Biochemist: The target is a PF13031 family protein from Leptospira: MSEPNYYVSAIRKNQSRARIEHLKVSAISNSIDYGTFWTRESVRNFIKQGFVFYTVYKDSTRTWRKGAHIKLYGDDFLTTDRDSTSKDNLENLPEE

The starting nanobody, numbered sequentially along its chain, is: QLQLQESGPGLVKPSETLSLTCTVSGGSVLIENYLWGWIRQPPGKGLEWIGHIDYYEATAYNPSLENRVTISVDTSKNQFSLKLSSVTAADTAVYYCARVNLQSDSPGGFDVRGQGTLVTVSS

Predicted starting complex, target first:
Amino acid sequence: MSEPNYYVSAIRKNQSRARIEHLKVSAISNSIDYGTFWTRESVRNFIKQGFVFYTVYKDSTRTWRKGAHIKLYGDDFLTTDRDSTSKDNLENLPEE
Amino acid sequence: QLQLQESGPGLVKPSETLSLTCTVSGGSVLIENYLWGWIRQPPGKGLEWIGHIDYYEATAYNPSLENRVTISVDTSKNQFSLKLSSVTAADTAVYYCARVNLQSDSPGGFDVRGQGTLVTVSS
């Protein structure tokens, strides 16, 4: 299947904390540290266009690891369909 | 005021490479927190993102096209470009260059777009 186009390393939730409002995105060829925050809708629009996003996370050795495929969920949300405790689950990414 | 203008041949033969340039005026192509990219609209169909390039010159391409697309930037000319190889009639479309502000929601997924240029693939 296609390689990822983008990695997501962090999230920002809205004021009510009901949903993710921004995602920290970097192209796969960049250092993850050079990521910039995209609105959730920008990420959703790019997924609709066929671009592939994966979470990334630091493991116990502080090494970046490729995480889970980010997918559309309903009209307004994103999901990784991962165990709620997994570090690669979108909702468990660091908030910055 | 930032403006984008597409340039390049309007007619390309099948199997050849489509090559377009976007000239940026009223602002710098070298700017953080924006992407520069290419969109196309085939006749009677919706808009399709081709790909984009970021401040660090990293690219991301639509997977449906990725093996055929190259996007690059020339900061000395304040331009960025598209090359789409091995074209067929399916690549006939109006091509637009665009800037994307990823930190705010913009209609259509971009905040500034060129007027577009029709590229026809025909023998």

Structural biologist: All structures and outcomes here come from comparing computed interfaces, not from measurement.

Biochemist: The first design has aspartate in place of Tyr56 in CDR2 and asparagine in place of Asp105 in CDR3. What happens?

Structural biologist: Tyr56 rests against target Asn30 and Tyr34, while Asp105 hydrogen-bonds to target Thr39 and contacts Glu41. The design is expected to be a much weaker binder. It has no reliable placement on the target; losing either the ring or the charge at 105 could contribute.

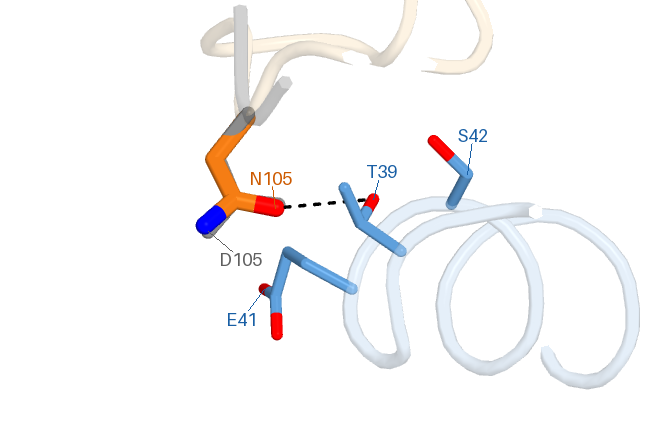
Asparagine (orange) in place of binder Asp105 (gray), with target Thr39, Glu41 and Ser42 (blue). Only one of the repeated predictions is pictured each time, with dashes for its possible hydrogen bonds; the text counts only contacts that most of the models share.

Biochemist: What about asparagine in place of Asp54, the CDR2 residue that hydrogen-bonds to target Asn30?

Structural biologist: Predicted affinity is lower, and the binding geometry is uncertain. Asparagine has nearly the same shape, so aspartate's charge or paired acceptor oxygens may matter.

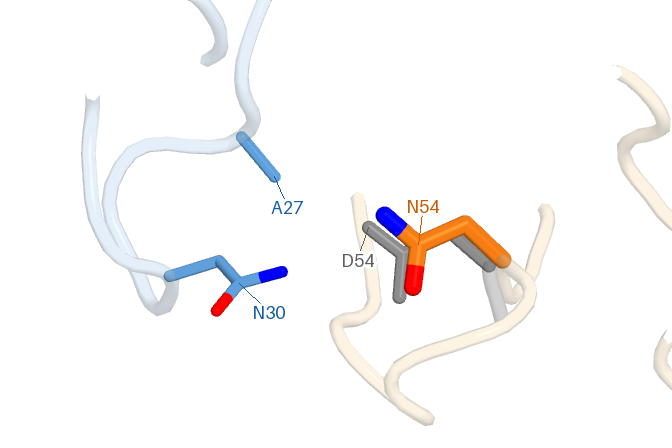
Asparagine in place of binder Asp54, with target Ala27 and Asn30.

Biochemist: And serine in place of Asp54, with phenylalanine in place of Leu102 in CDR3?

Structural biologist: Leu102 lies against target Trp38 and shares a backbone hydrogen bond with Thr39. The pair is expected to hurt badly. No dependable complex emerges, but serine may fall short of target Asn30, or phenylalanine may crowd Trp38.

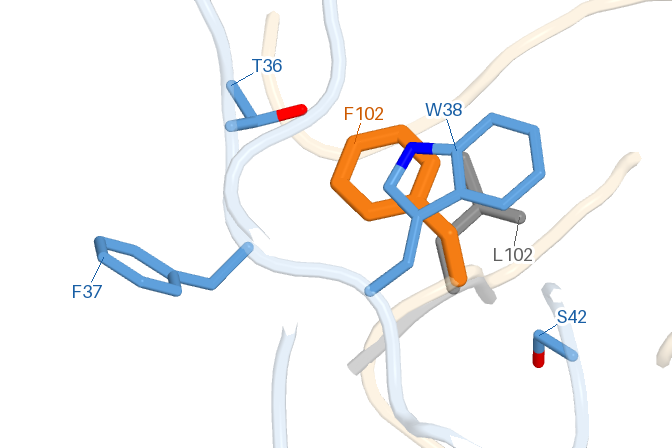
Phenylalanine in place of binder Leu102, with target Thr36, Phe37, Trp38 and Ser42.

Biochemist: How does asparagine fare in place of Ser104, a CDR3 residue that only grazes target Thr39 and Ser42?

Structural biologist: Predicted affinity is about the same. Asparagine brushes the same residues, apparently adding nothing, so the starting nanobody remains the current lead.

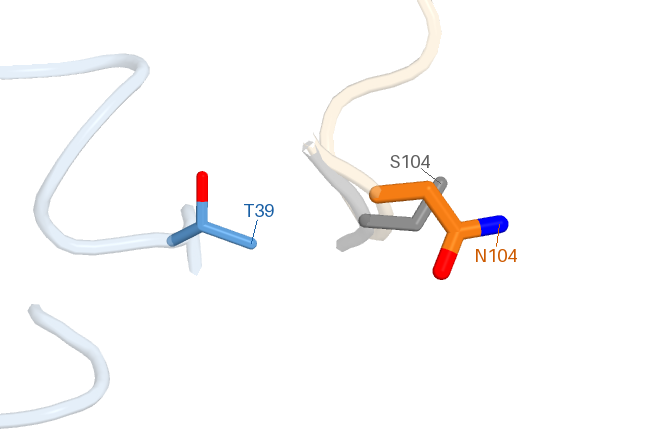
Asparagine in place of binder Ser104, with target Thr39.

Biochemist: Suppose we put leucine in place of Asp54 and tyrosine in place of Leu102, the partners of target Asn30 and Trp38?

Structural biologist: That is expected to be a weaker binder. Its position is unresolved, though leucine's side chain cannot replace aspartate's hydrogen bond, and tyrosine may be too bulky.

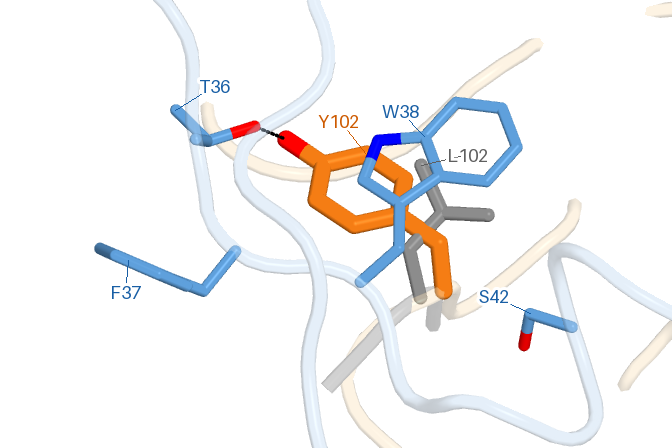
Tyrosine in place of binder Leu102, with target Thr36, Phe37, Trp38 and Ser42.

Biochemist: What of lysine in place of Tyr56 and asparagine in place of Leu102? The originals touch target Tyr34 and Trp38.

Structural biologist: Predicted affinity is far lower, with no trustworthy arrangement to inspect. Polar replacements plausibly suit those aromatic surfaces poorly.

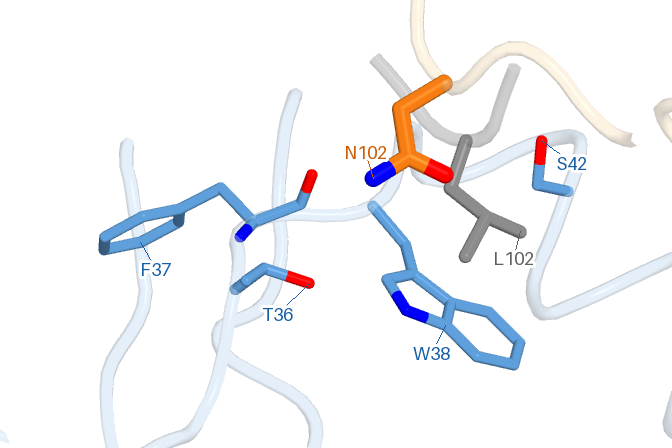
Asparagine in place of binder Leu102, overlaid on the earlier design's pose, with target Thr36, Phe37, Trp38 and Ser42.

Biochemist: And threonine in place of Asp54 with leucine in place of Asp105, where the aspartates hydrogen-bond to target Asn30 and Thr39?

Structural biologist: Together they are expected to hurt greatly. The nanobody cannot be placed with confidence; removing both carboxylates may cost it polar anchors in both loops.

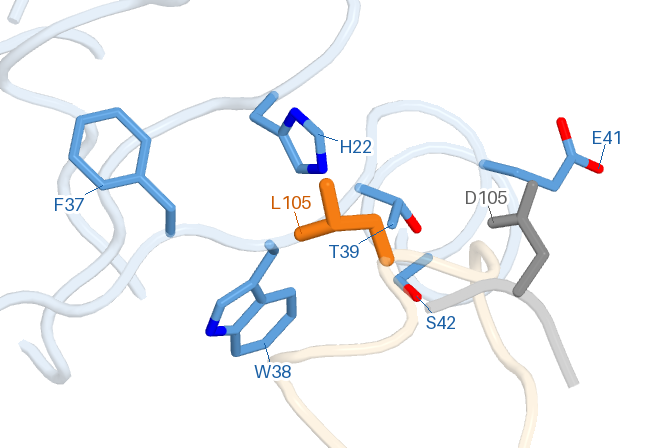
Leucine in place of binder Asp105, overlaid on the earlier design's pose, with target His22, Phe37, Trp38, Thr39, Glu41 and Ser42.

Biochemist: What about phenylalanine in place of Leu102 and asparagine in place of Asp105, both partners of target Thr39?

Structural biologist: This is expected to be a far weaker binder, again without a settled geometry. CDR3's fit around target Trp38 and Thr39 may be disturbed, but neither edit can be singled out.

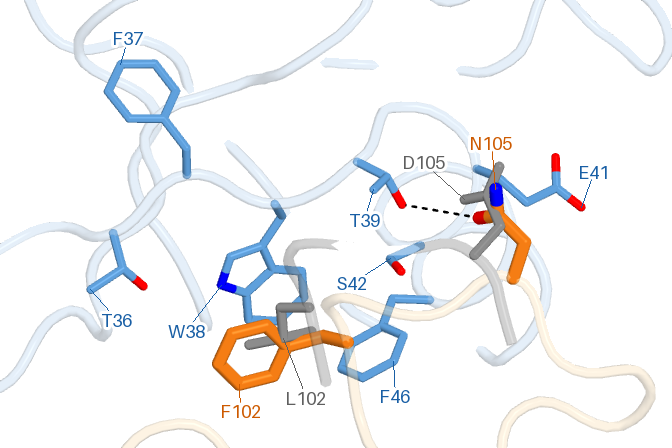
Phenylalanine and asparagine in place of binder Leu102 and Asp105, with target Thr36, Phe37, Trp38, Thr39, Glu41, Ser42 and Phe46.

Biochemist: And proline in place of Leu102, with glutamate in place of Gln103?

Structural biologist: Leu102 meets target Trp38 and Thr39, while Gln103 only skims target His22, Phe37 and Thr39. Predicted affinity is higher, making this the current lead. Pro102 keeps leucine's contacts and adds a backbone hydrogen bond to target Ser42, and Glu103 hydrogen-bonds to target Thr36. Proline restricts the backbone and may hold the loop in a suitable shape, though either edit could supply the gain.

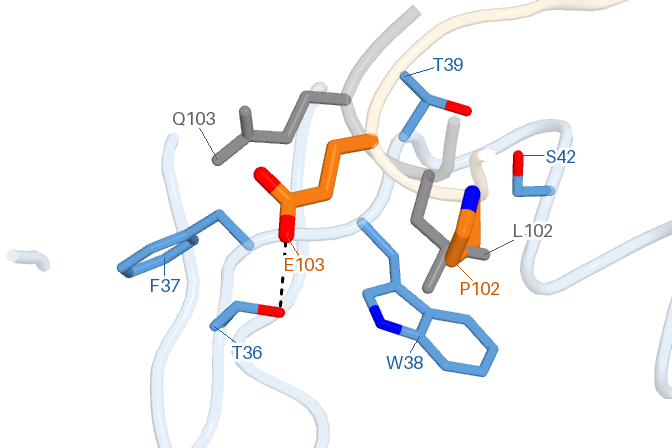
Proline and glutamate in place of binder Leu102 and Gln103, with target Thr36, Phe37, Trp38, Thr39 and Ser42.

Biochemist: From there, what about aspartate in place of Asn101, which brushes target Ser42, and leucine in place of Pro102, which bonds to it?

Structural biologist: The pair is expected to hurt. Asp101 remains marginal, and Leu102 lacks the bond to target Ser42. Binder His52 gains packing against target Tyr6, but binder Asp105 loses its packing against target Thr39, suggesting a less snug CDR3.

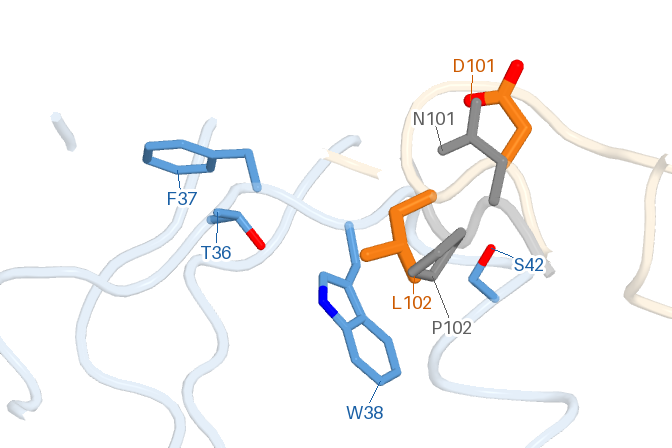
Aspartate and leucine in place of binder Asn101 and Pro102, with target Thr36, Phe37, Trp38 and Ser42.

Biochemist: How about glutamine in place of Ser104, which hardly reaches target Thr39 and Ser42?

Structural biologist: It is expected to help, and joins the current lead. Gln104 hydrogen-bonds to target Ser42 through its backbone, so the benefit may lie in loop positioning. Asparagine made no such bond, though it is shorter and sat in the original loop.

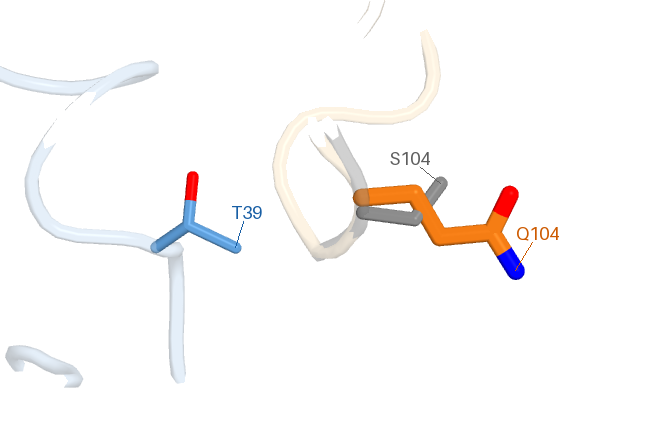
Glutamine in place of binder Ser104, with target Thr39.

Biochemist: What follows from arginine in place of Tyr56, against target Asn30 and Tyr34, plus leucine in place of Pro102, against target Trp38?

Structural biologist: Predicted affinity is lower. Arg56 retains only target Tyr34, the bonds from binder 102 and 103 to target Ser42 and Thr36 disappear, and binder Ala60 leaves target Phe51. New framework contacts with target Gln49 and Phe46 apparently cannot compensate.

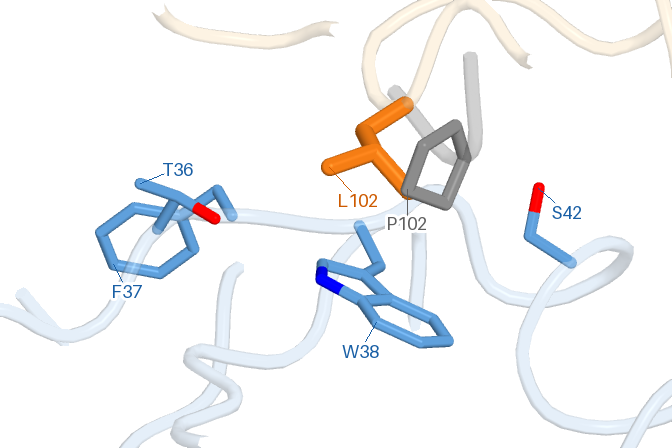
Leucine in place of binder Pro102, with target Thr36, Phe37, Trp38 and Ser42.

Biochemist: And leucine in place of both Pro102 and Glu103, which hydrogen-bond to target Ser42 and Thr36?

Structural biologist: That is expected to be a much weaker binder. The leucines add packing against target Thr36 and Phe37, but both bonds vanish, and binder Tyr56 and Ala60 lose target Asn30 and Phe51, respectively. Extra hydrophobic contact seems a poor substitute.

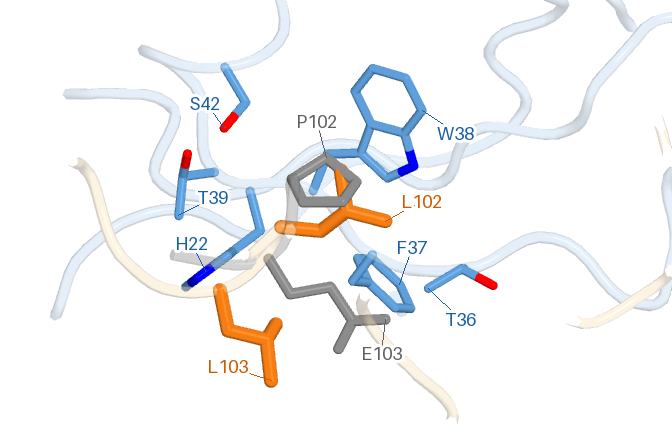
Leucines in place of binder Pro102 and Glu103, with target His22, Thr36, Phe37, Trp38, Thr39 and Ser42.

Biochemist: What about tryptophan in place of His52 in CDR2 and valine in place of Asp105?

Structural biologist: His52 nestles against target Phe46 and Phe51, and Asp105 bonds to target Thr39. Predicted affinity is far lower. The complex is too uncertain to read, but tryptophan may overfill the aromatic patch, and valine's side chain cannot hydrogen-bond.

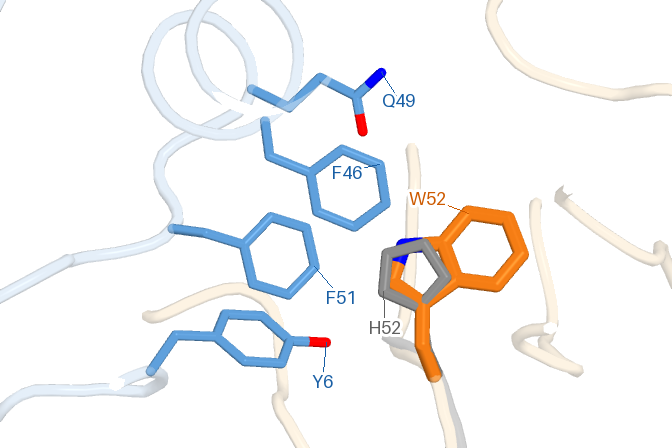
Tryptophan in place of binder His52, with target Tyr6, Phe46, Gln49 and Phe51.

Biochemist: What does aspartate in place of Tyr56 do alone, where the ring covers target Asn30 and Tyr34?

Structural biologist: It is expected to hurt. Asp56 scarcely reaches target Asn30 and loses Tyr34, suggesting that this position needs tyrosine's broad packing surface.

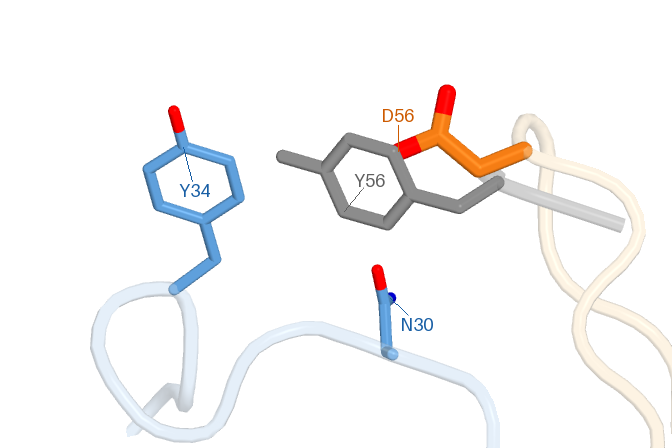
Aspartate in place of binder Tyr56, with target Asn30 and Tyr34.

Biochemist: And leucine in place of Pro102 with glutamine in place of Glu103, restoring the starting residues opposite target Ser42 and Thr36?

Structural biologist: Predicted affinity is much lower. Their hydrogen bonds to those residues go, as does binder Ala60's contact with target Phe51. That supports the proline and glutamate pairing without separating their contributions.

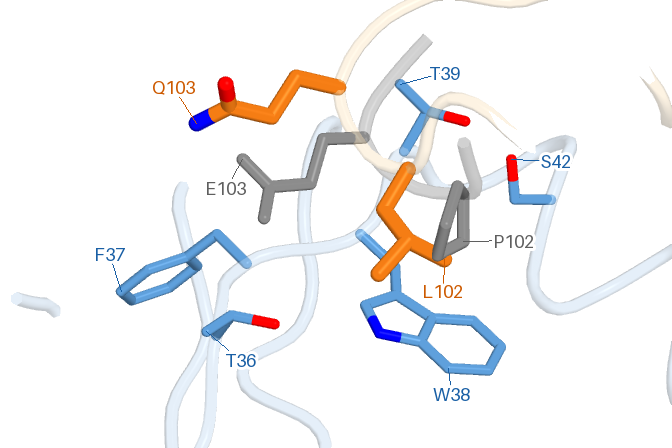
Leucine and glutamine in place of binder Pro102 and Glu103, with target Thr36, Phe37, Trp38, Thr39 and Ser42.

Biochemist: How about glycine in place of Asp54 and glutamate in place of Tyr56, both partners of target Asn30?

Structural biologist: The design is expected to be a weaker binder. Gly54 makes no lasting contact and Glu56 only grazes target Asn30, so CDR2 probably loses part of its grip.

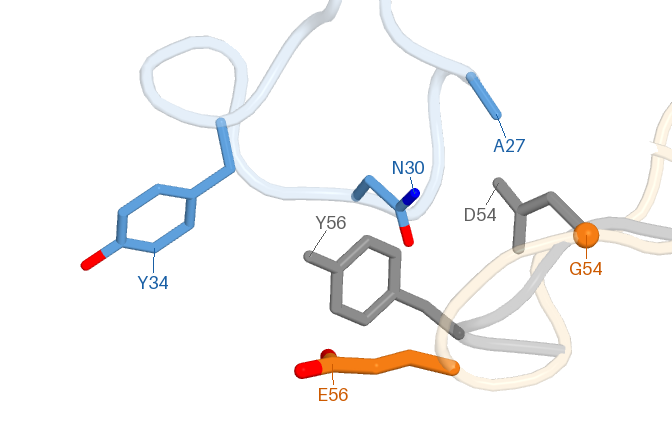
Glycine and glutamate in place of binder Asp54 and Tyr56, with target Ala27, Asn30 and Tyr34.

Biochemist: What about phenylalanine in place of Asn33 in CDR1, with leucine in place of Asp54?

Structural biologist: Asn33 lightly brushes target Thr36, and Asp54 bonds to target Asn30. These edits are expected to hurt severely. Phe33 finds no steady partner, Leu54 lies against target Tyr6 instead, and binder Tyr56 loses target Tyr34. Asp54 may help position that ring, although Phe33 could share the blame.

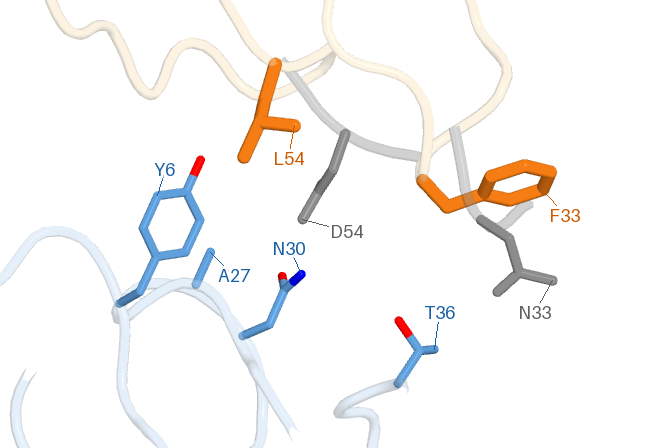
Phenylalanine and leucine in place of binder Asn33 and Asp54, with target Tyr6, Ala27, Asn30 and Thr36.

Biochemist: And glutamine in place of Trp36 in CDR1, with aspartate in place of Gly108 in CDR3? Neither original consistently touches the target.

Structural biologist: This is expected to be a stronger binder and becomes the current lead. Neither new residue makes steady contact either. Binder Leu47 regains a backbone hydrogen bond to target Gln49, but the starting design has that too, so the contacts don't explain the gain.

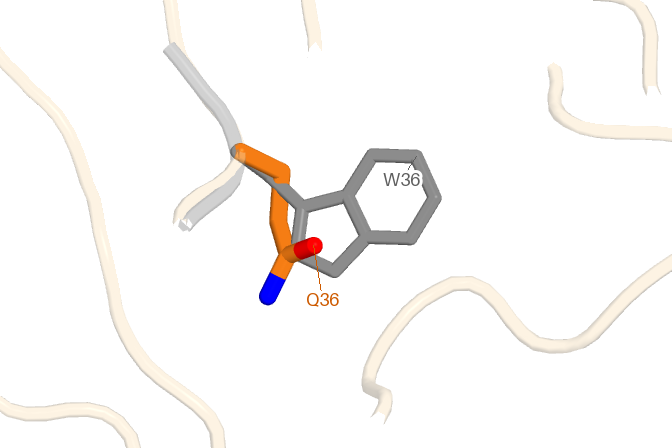
Glutamine in place of binder Trp36, with no target residue close enough to draw.

Biochemist: Which design comes out best overall?

Structural biologist: That one, carrying Gln36, Pro102, Glu103, Gln104 and Asp108. Its interface is confidently modelled, and its predicted affinity is far higher than the starting nanobody's.

Its sequence is: QLQLQESGPGLVKPSETLSLTCTVSGGSVLIENYLQGWIRQPPGKGLEWIGHIDYYEATAYNPSLENRVTISVDTSKNQFSLKLSSVTAADTAVYYCARVNPEQDSPDGFDVRGQGTLVTVSS

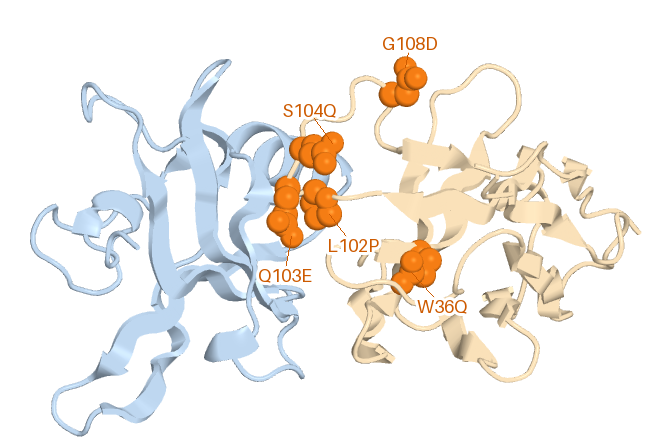
The final complex, with the target pale blue, the binder pale orange and side chains that differ from the start as orange spheres.

Biochemist: So what does this target want from a binder?

Structural biologist: The predictions favor covering its aromatic residues and securing the edges with hydrogen bonds. Binder Leu35, Trp49, His52 and Ala60 together cover target Trp38, Phe46, Phe51 and Tyr6, while the framework bonds to target Gln49. Most of that surface is untested by edits.

In CDR2, they favor aspartate at 54 for target Asn30 and tyrosine's ring at 56 for target Tyr34. In CDR3, they favor proline at 102 against target Trp38, paired with glutamate at 103 for target Thr36, then glutamine at 104 with its backbone bonded to target Ser42, and aspartate at 105 for target Thr39. Binder Gln36 and Asp108 are favored together, for unclear reasons.

They disfavor replacing binder Asp54, even with asparagine, or trading Tyr56 for a charged residue. Larger rings at 52 or 102, leucine at 103 and uncharged residues at 105 also look best avoided, though that evidence comes only from paired edits.